# A helical minibinder against a DUF4919 domain

The target is a DUF4919 domain-containing protein from Bacteroidota. All structures and effects on binding here are computational judgments of a modelled interface, not measurements.

Target sequence: MIILEDYPFSIEQVFFTAIAYKEMDELEKSLVFFNKYYMLIETILSSGDGLSPETAMVVLNTSDEYSVINAIGFQAEMQSLTRINGKNYDIIKLFENDYNIEELYFDIDLFFGKWK

Starting binder: MSRKKLTKEEKRRIREAFEEELDELEEEVRELEDAADSDDKPARFAFLVMLALIRIGKMIVRILYS

Predicted complex (target, then binder):
Amino acid sequence: MIILEDYPFSIEQVFFTAIAYKEMDELEKSLVFFNKYYMLIETILSSGDGLSPETAMVVLNTSDEYSVINAIGFQAEMQSLTRINGKNYDIIKLFENDYNIEELYFDIDLFFGKWK
Amino acid sequence: MSRKKLTKEEKRRIREAFEEELDELEEEVRELEDAADSDDKPARFAFLVMLALIRIGKMIVRILYS
């Protein structure tokens, strides 16, 4: 599903929308957006484990990388852009964590080269 | 079909019930993680994903039923 291509909302925007509806006491609408938040995180996590360029997680914008990292309990230390075999990846280095994962690969082709 | 706003007490009961179920699920996932082969990278990633989704679920419940 690429519904974000027509009306691109970041995970952060979806989350804050859910909060806004909660603050207005519109709980049904708030839940709709919290469900969208949950599904967006789950979709990215299911697209790859991020441990190699071949299994990179697929994202639609840069802020979603950080939303996913924070959701799984990691803390980003540094970001770099890397080109491998003509494809572009964001590599996010992580602070120390319980899984001893030093960095995660994000496939950014859906938005980095989209206009081409 | 009656549509009334939840009282503070009703919200608390709902929140606590969901959190209790999610805490039990989290504990089961962590027990499976502890029993799994630490070199099984696909299994380790699956546990990481499950724990992340449980934490998100708890966060959502805490916000919605605050």

The binder has two helices, and the second makes most of the contacts. Near its start, Phe45 lies against the target's Gly48 and Asp49, and Leu48 against the target's Ile72, Phe74 and Tyr99. Further along, the binder's Leu53, Ile56, Met59, Ile60, Ile63 and Leu64 cover a largely hydrophobic face that includes the target's Phe15, Phe34, Tyr37 and Tyr38. From the first helix, Glu33 hydrogen-bonds to the target's Tyr99.

## The N-terminal loop and the second helix

The predicted affinity conferred by Arg3→Gln, Lys11→Arg, Ala52→Val and Ile63→Ser trails that of the starting design. Val52 reaches more of the target, adding Leu45 and Ala71 to Ile72, but the small, polar Ser63 loses the target's Phe15 and Ile19 and keeps only Phe34. That lost hydrophobic cover may outweigh the gain. Neither Gln3 nor Arg11 makes a lasting contact.

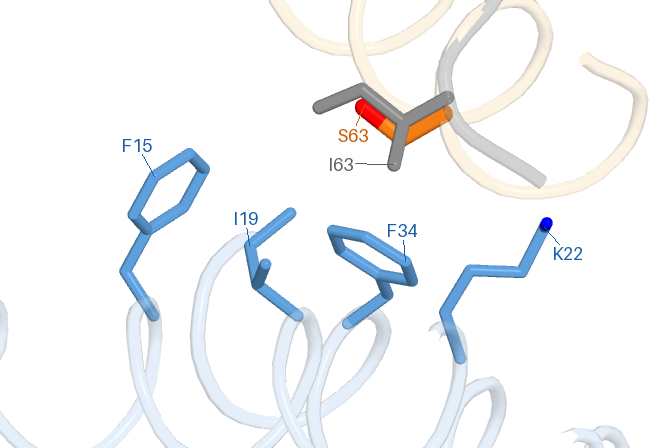
Ile63→Ser near the target's Phe15, Ile19, Lys22 and Phe34, with the old side chain gray, the new one orange and target residues blue. Throughout, dashed lines are the polar contacts of just the one model drawn; a bond that most other predictions lack is treated as absent in the text.

Under Arg3→Ile, Val49→Ala and Met50→Gln, computed affinity goes up. Arg3 only brushed the target's Glu28, whereas Ile3 finds a hydrophobic partner in its Leu27. Ala49 still meets the target's Leu45, and position 50 stays off the interface. The new loop contact may help, although the binder's Lys5 loses its salt bridge to the target's Asp25. All three mutations carry forward.

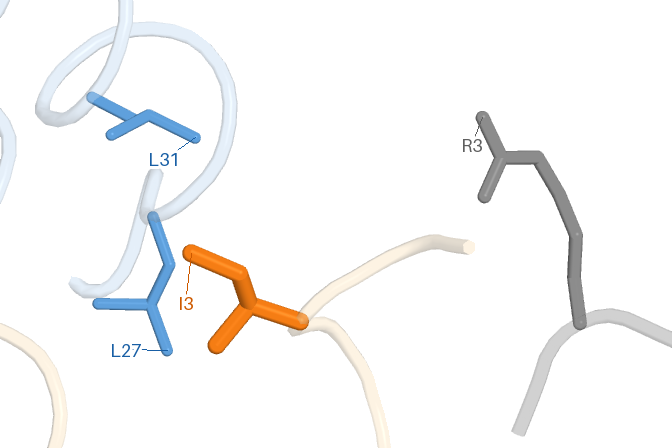
Arg3→Ile beside the target's Leu27 and Leu31, with the old binder laid onto the new pose.

Were the binder to take on Lys11→Leu, Phe45→Ile, Leu48→Gly and Leu53→Phe, the expected result would be a large loss of binding. Ile45 and Phe53 both find extra partners, but Gly48 has no side chain to offer the target's Phe74 and Tyr99, and glycine also tends to weaken a helix. The pose shifts, and the binder's Ile3, Ala49 and Ala52 lose their contacts. Leu11 does not engage the target.

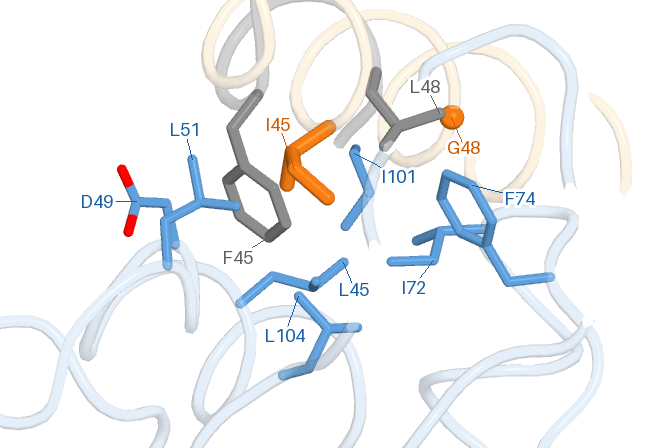
Phe45→Ile and Leu48→Gly among the target's Leu45, Asp49, Leu51, Ile72, Phe74, Ile101 and Leu104.

The Lys4→Thr, Phe45→Met variant is predicted to gain affinity. Met45 keeps the target's Asp49 and trades its Leu45 and Met57 for Leu51, Ile101 and Leu104, a hydrophobic cluster that a flexible chain may fit better than a rigid ring. Thr4 only skims the target, but the backbone of neighbouring Ile3 now hydrogen-bonds to the target's Glu28. Both mutations join the best design so far.

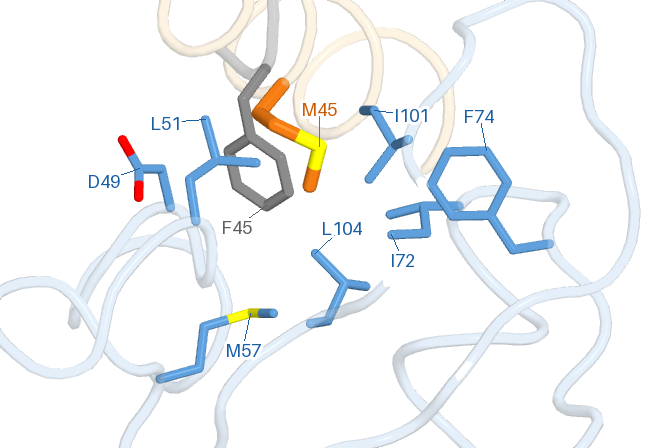
Phe45→Met with the target's Asp49, Leu51, Met57, Ile101 and Leu104.

## The hydrophobic face and the Tyr99 patch

With Glu33→Asp, Ala49→Val, Leu53→Gln and Ile60→Glu, predicted affinity falls sharply. The binder can no longer be placed reliably, so only the old contacts offer clues. Leu53 lay against the target's Tyr38 and Glu42, and Ile60 against its Phe34. Polar or charged groups would probably be costly to bury there, and the shorter Asp33 may not reach the target's Tyr99.

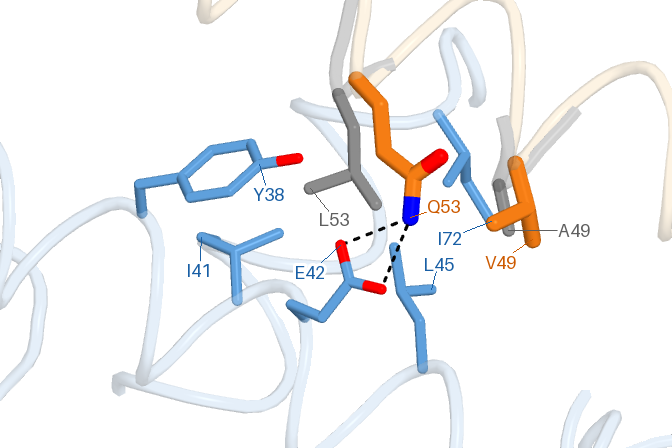
Leu53→Gln and Ala49→Val near the target's Tyr38, Ile41, Glu42, Leu45 and Ile72.

The modelled affinity conferred by Ile3→Trp, Lys41→Leu, Pro42→Trp and Leu48→Phe trails far behind that of the best design so far. Phe48 touches the target's Ile72 as well as Phe74 and Tyr99, but both tryptophans make only glancing contact. Leu41 meets the target's Leu51 in place of a hydrogen bond to its Asn100 backbone, and the binder's hydrogen bonds to Glu28 and Tyr99 also go. The added bulk seems a poor exchange for these polar links.

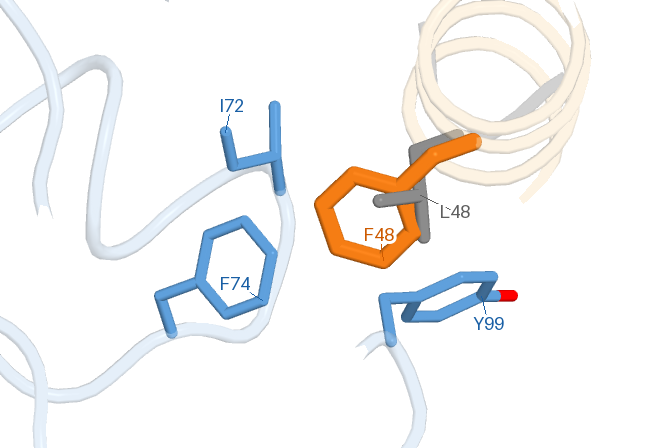
Leu48→Phe beside the target's Ile72, Phe74 and Tyr99.

Under Leu48→Phe and Ala49→Val alone, expected affinity goes down steeply. Phe48 keeps the target's Tyr99 but loses Phe74, while Val49 meets the same target residue, Leu45, as alanine did. The binder's N-terminal loop also loses its hydrogen bonds to the target's Glu28. Enlarging these adjacent side chains may disturb how the helix sits, though their effects cannot be separated.

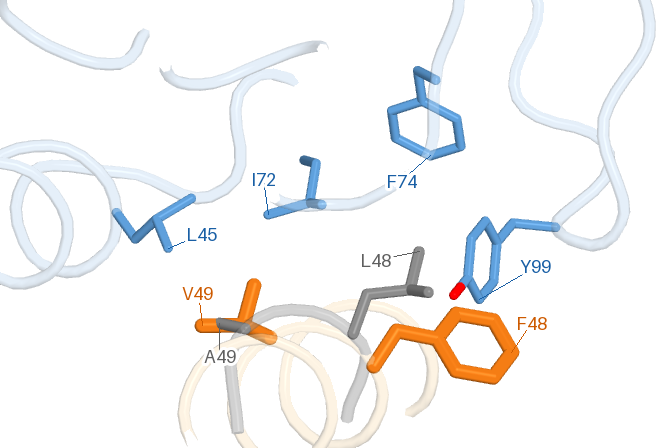
Leu48→Phe and Ala49→Val with the target's Leu45, Ile72, Phe74 and Tyr99.

Were the binder to adopt Lys41→Val, Leu48→Phe, Ile63→Gln and Leu64→Tyr, the predicted result would be a severe loss of binding. No dependable arrangement of the complex emerges. Val41 cannot make lysine's side-chain hydrogen bond, and at the far end of the helix two aliphatic neighbours of the target's Phe34 give way to longer, more polar groups. Either end could be responsible.

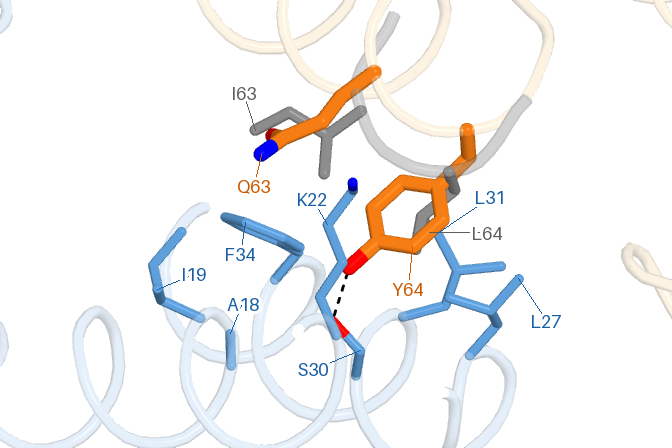
Leu64→Tyr and Ile63→Gln near the target's Ile19, Lys22, Leu27, Leu31 and Phe34.

The Ala52→Ile, Arg55→Val, Ile56→Val, Leu64→Ser variant is expected to lose much of its affinity. Its position on the target is again uncertain. Ile52 adds bulk where alanine already met the target's Ala71 and Ile72, and Val55 cannot replace arginine's hydrogen bond to the Ala71 backbone. Val56 and Ser64 both remove hydrophobic surface that lay against the target's aromatic rings.

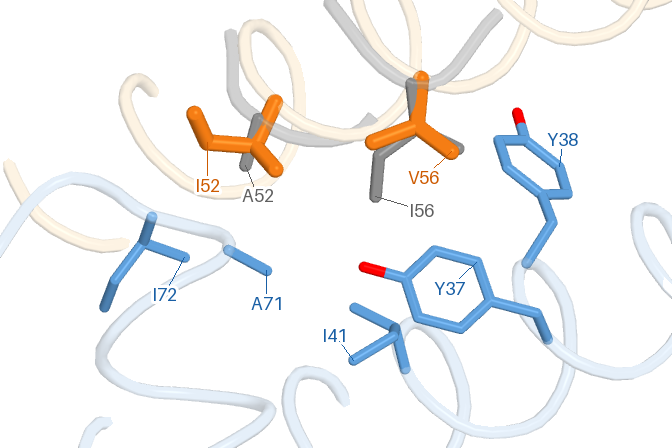
Ile56→Val and Ala52→Ile among the target's Tyr37, Tyr38, Ile41, Ala71 and Ile72.

With Lys41→Asn, Leu48→Asn and Ile56→Tyr, computed affinity falls a long way. The model settles on no convincing binding mode. Asn41 is much shorter than the lysine that reached the target's Asn100, and Asn48 brings an amide to an aromatic patch. Tyr56 may be too large for the space isoleucine filled between the target's Tyr37, Tyr38 and Ile41.

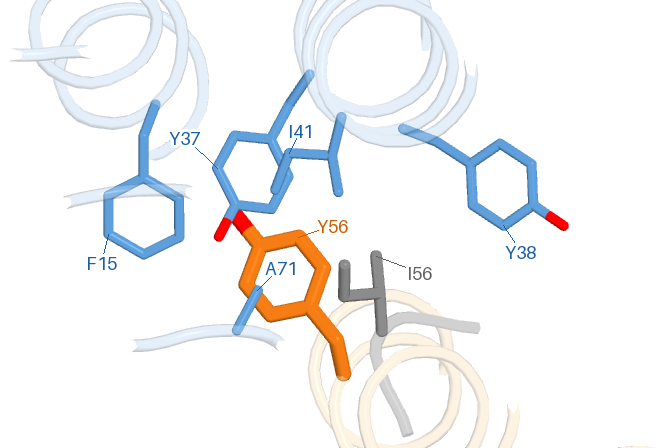
Ile56→Tyr near the target's Phe15, Tyr37, Tyr38, Ile41 and Ala71, with the variant laid onto the earlier design's pose.

The predicted affinity conferred by Arg44→Tyr and Leu48→Gln trails that of the best design so far. Tyr44 extends from the target's Tyr99 to its Phe74 and Ile101. Gln48, however, leaves Phe74 and Tyr99 and only grazes Ile72, and the binder's Glu33 loses Tyr99 too. A new ring nearby apparently does not make up for the missing leucine.

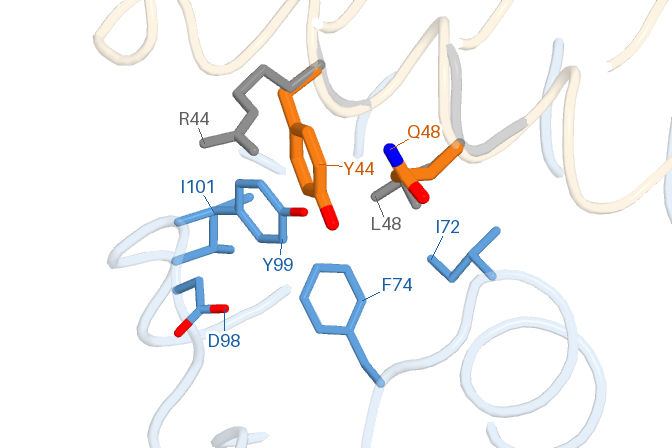
Arg44→Tyr and Leu48→Gln with the target's Ile72, Phe74, Tyr99 and Ile101.

## The rim of the interface

Under Lys11→Arg, Glu33→Ala and Leu64→Tyr, modelled affinity goes down. Ala33 still touches the target's Tyr99, and the binder's Asp34 takes over the hydrogen bond. Tyr64 keeps the target's Leu31 but loses Phe34. Arg11 has no stable partner, and the binder's N-terminal loop lets go of the target's Leu27 and Glu28, so the damage may lie mainly at that end of the interface.

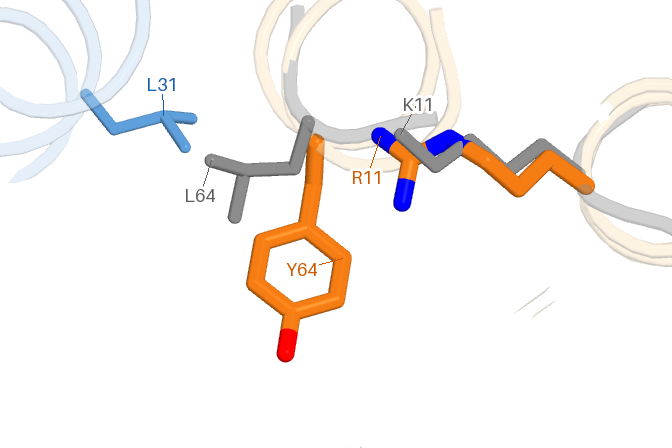
Leu64→Tyr and Lys11→Arg with the target's Leu31, the old binder laid onto the new pose.

Were the binder to carry Lys11→Val, Lys41→Ile, Leu64→Ile and Ser66→Glu, the computed result would be a large loss of binding. Glu66 forms a salt bridge with the target's Lys22, Ile64 keeps leucine's partners, and Val11 stays clear of the target. Ile41 exchanges the hydrogen bond to the target's Asn100 for contact with its Leu51 and Ile101. Elsewhere, the binder's Ile3, Met45 and Met59 lose contacts, but these changes do not readily explain so large a drop.

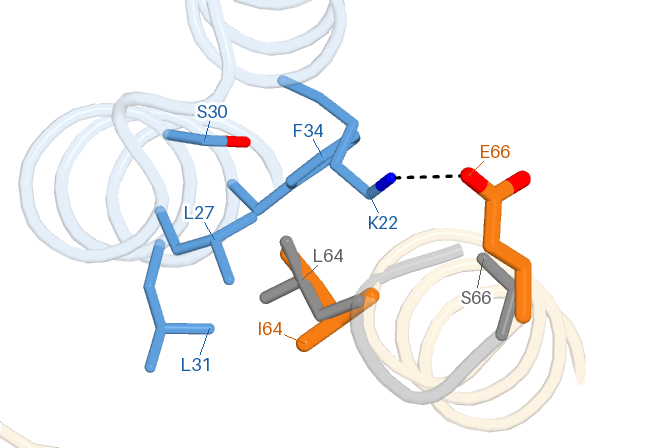
Leu64→Ile and Ser66→Glu near the target's Lys22, Leu27, Ser30, Leu31 and Phe34.

The Ser2→Pro, Leu25→Ala, Glu31→Ala, Glu33→Gln variant is predicted to gain affinity. The contacts say little about why. Pro2 and Gln33 give up hydrogen bonds to the target's Glu28 and Tyr99, binder positions 25 and 31 are off the interface, and the binder's Met45 picks up the target's Phe74. Removing two negative charges might ease the approach to this acidic target. All four mutations are kept.

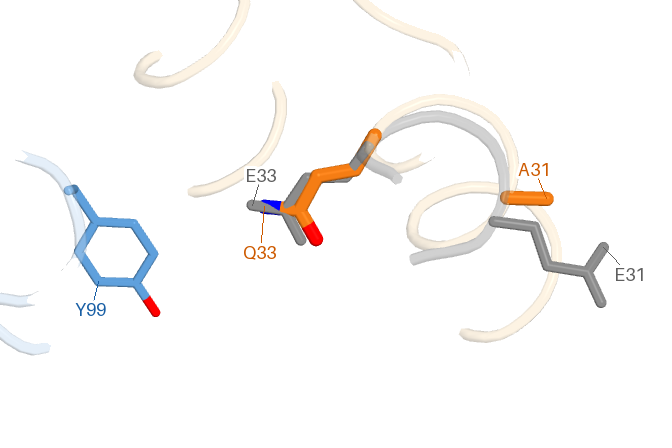
Glu33→Gln and Glu31→Ala with the target's Tyr99.

## Along the length of the binding groove

With Ala52→Arg, Leu53→Gln and Leu64→Val, expected affinity falls heavily. The binder has no well-defined place on the target. Arg52 puts a long, charged chain where a methyl group met the target's Ile72, Gln53 brings an amide to its Tyr38, and Val64 shortens the reach toward its Leu31 and Phe34. Each could spoil a close hydrophobic fit.

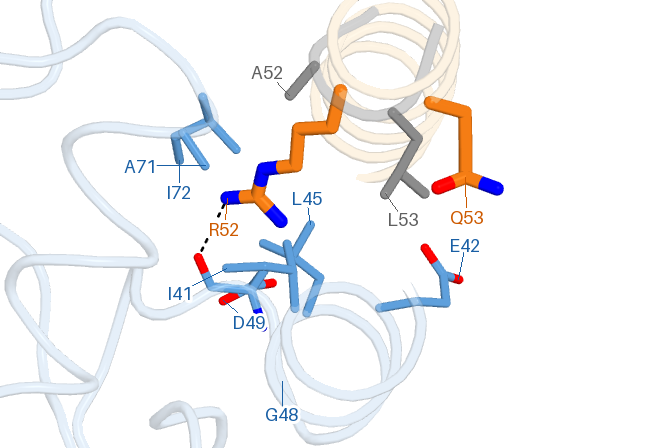
Ala52→Arg and Leu53→Gln near the target's Ile41, Glu42, Leu45, Ala71 and Ile72.

The predicted affinity conferred by Thr4→Ser, Arg44→Gln, Ala46→Arg and Ile63→Thr exceeds that of the best design so far. Ser4 leaves the target's Leu27 but hydrogen-bonds to its Glu28 through both backbone and side chain. Gln44 stays against the target's Tyr99 without arginine's backbone hydrogen bond, while the binder's Gln33 now bonds to that tyrosine. Thr63, branched like isoleucine, keeps the target's Lys22 and Phe34, and Arg46 makes no lasting contact. The new polar links may account for the gain, and all four mutations carry forward.

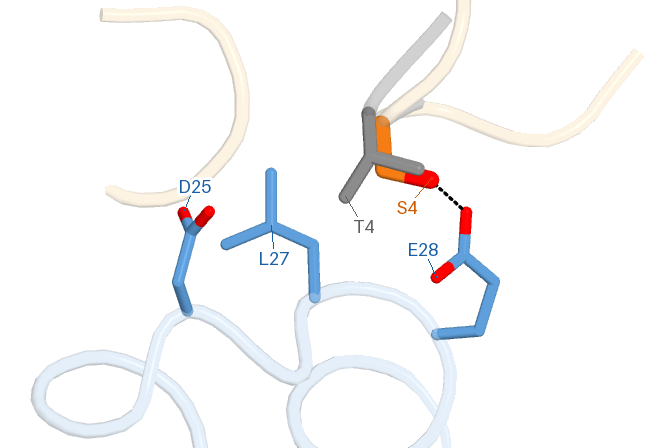
Thr4→Ser beside the target's Asp25, Leu27 and Glu28.

Under Ala49→Asn, Leu53→Ile, Met59→Gln and Thr63→Lys, computed affinity goes down sharply. Asn49 hydrogen-bonds to the backbone of the target's Leu45, Ile53 also reaches that residue, and Lys63 trades the target's Lys22 for Ile19. Gln59, however, loses the target's Phe34 and only skims its Phe15 and Tyr37, and the binder's Gln33 loses its bond to Tyr99. Withdrawing methionine from the aromatic cluster is a plausible cause.

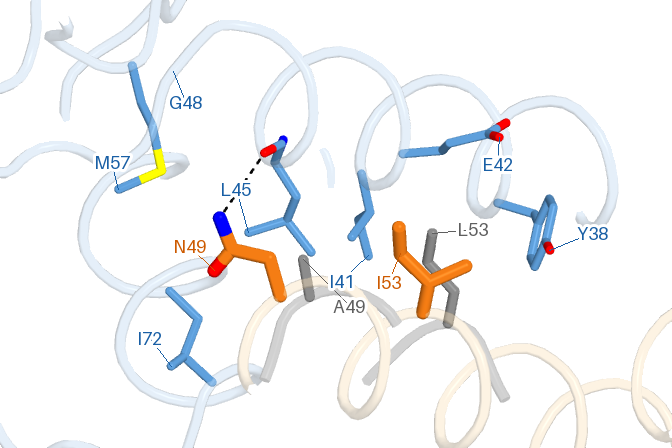
Leu53→Ile and Ala49→Asn among the target's Tyr38, Ile41, Glu42, Leu45 and Ile72.

## What the target wants from a binder

The best design overall is the one completed by Thr4→Ser, Arg44→Gln, Ala46→Arg and Ile63→Thr. Its interface is modelled with confidence, and its predicted binding is far better than that of the starting design.

Final binder: MPISKLTKEEKRRIREAFEEELDEAEEEVRALQDAADSDDKPAQMRFLAQLALIRIGKMIVRTLYS

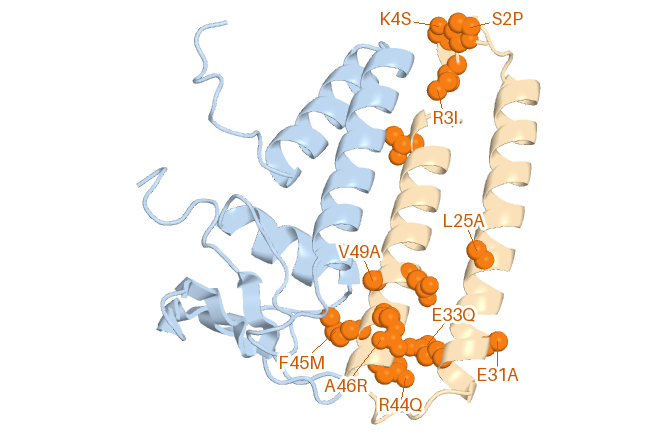
The final complex, with the target pale blue, the binder pale orange and side chains that differ from the start as orange spheres.

Mutations always came in groups, so preferences at single positions are inferences. The predictions favor a hydrophobic stripe of medium-sized side chains on the binder's second helix: Met45 against the target's Leu51, Ile101 and Leu104, Leu48 against its Phe74 and Tyr99, and Leu53, Ile56, Met59, Ile60 and Leu64 across the face formed by its Phe15, Leu31, Phe34, Tyr37 and Tyr38. They favor alanine at binder positions 49 and 52, and a compact, branched threonine or isoleucine at 63.

At the edges, they favor the binder's Ile3 against the target's Leu27, with polar links from Ser4 to the target's Glu28, Gln33 to its Tyr99, and Lys41 and Arg55 to its backbone at Asn100 and Ala71.

They disfavor putting polar groups in place of the stripe's leucines and methionines or of Ile56 and Ile60, enlarging Ala49 or Ala52, and replacing the binder's Lys41. Every design that alters the binder's Leu48, Leu53, Ile56 or Leu64 is predicted to bind less well, even when the new side chain touches more of the target.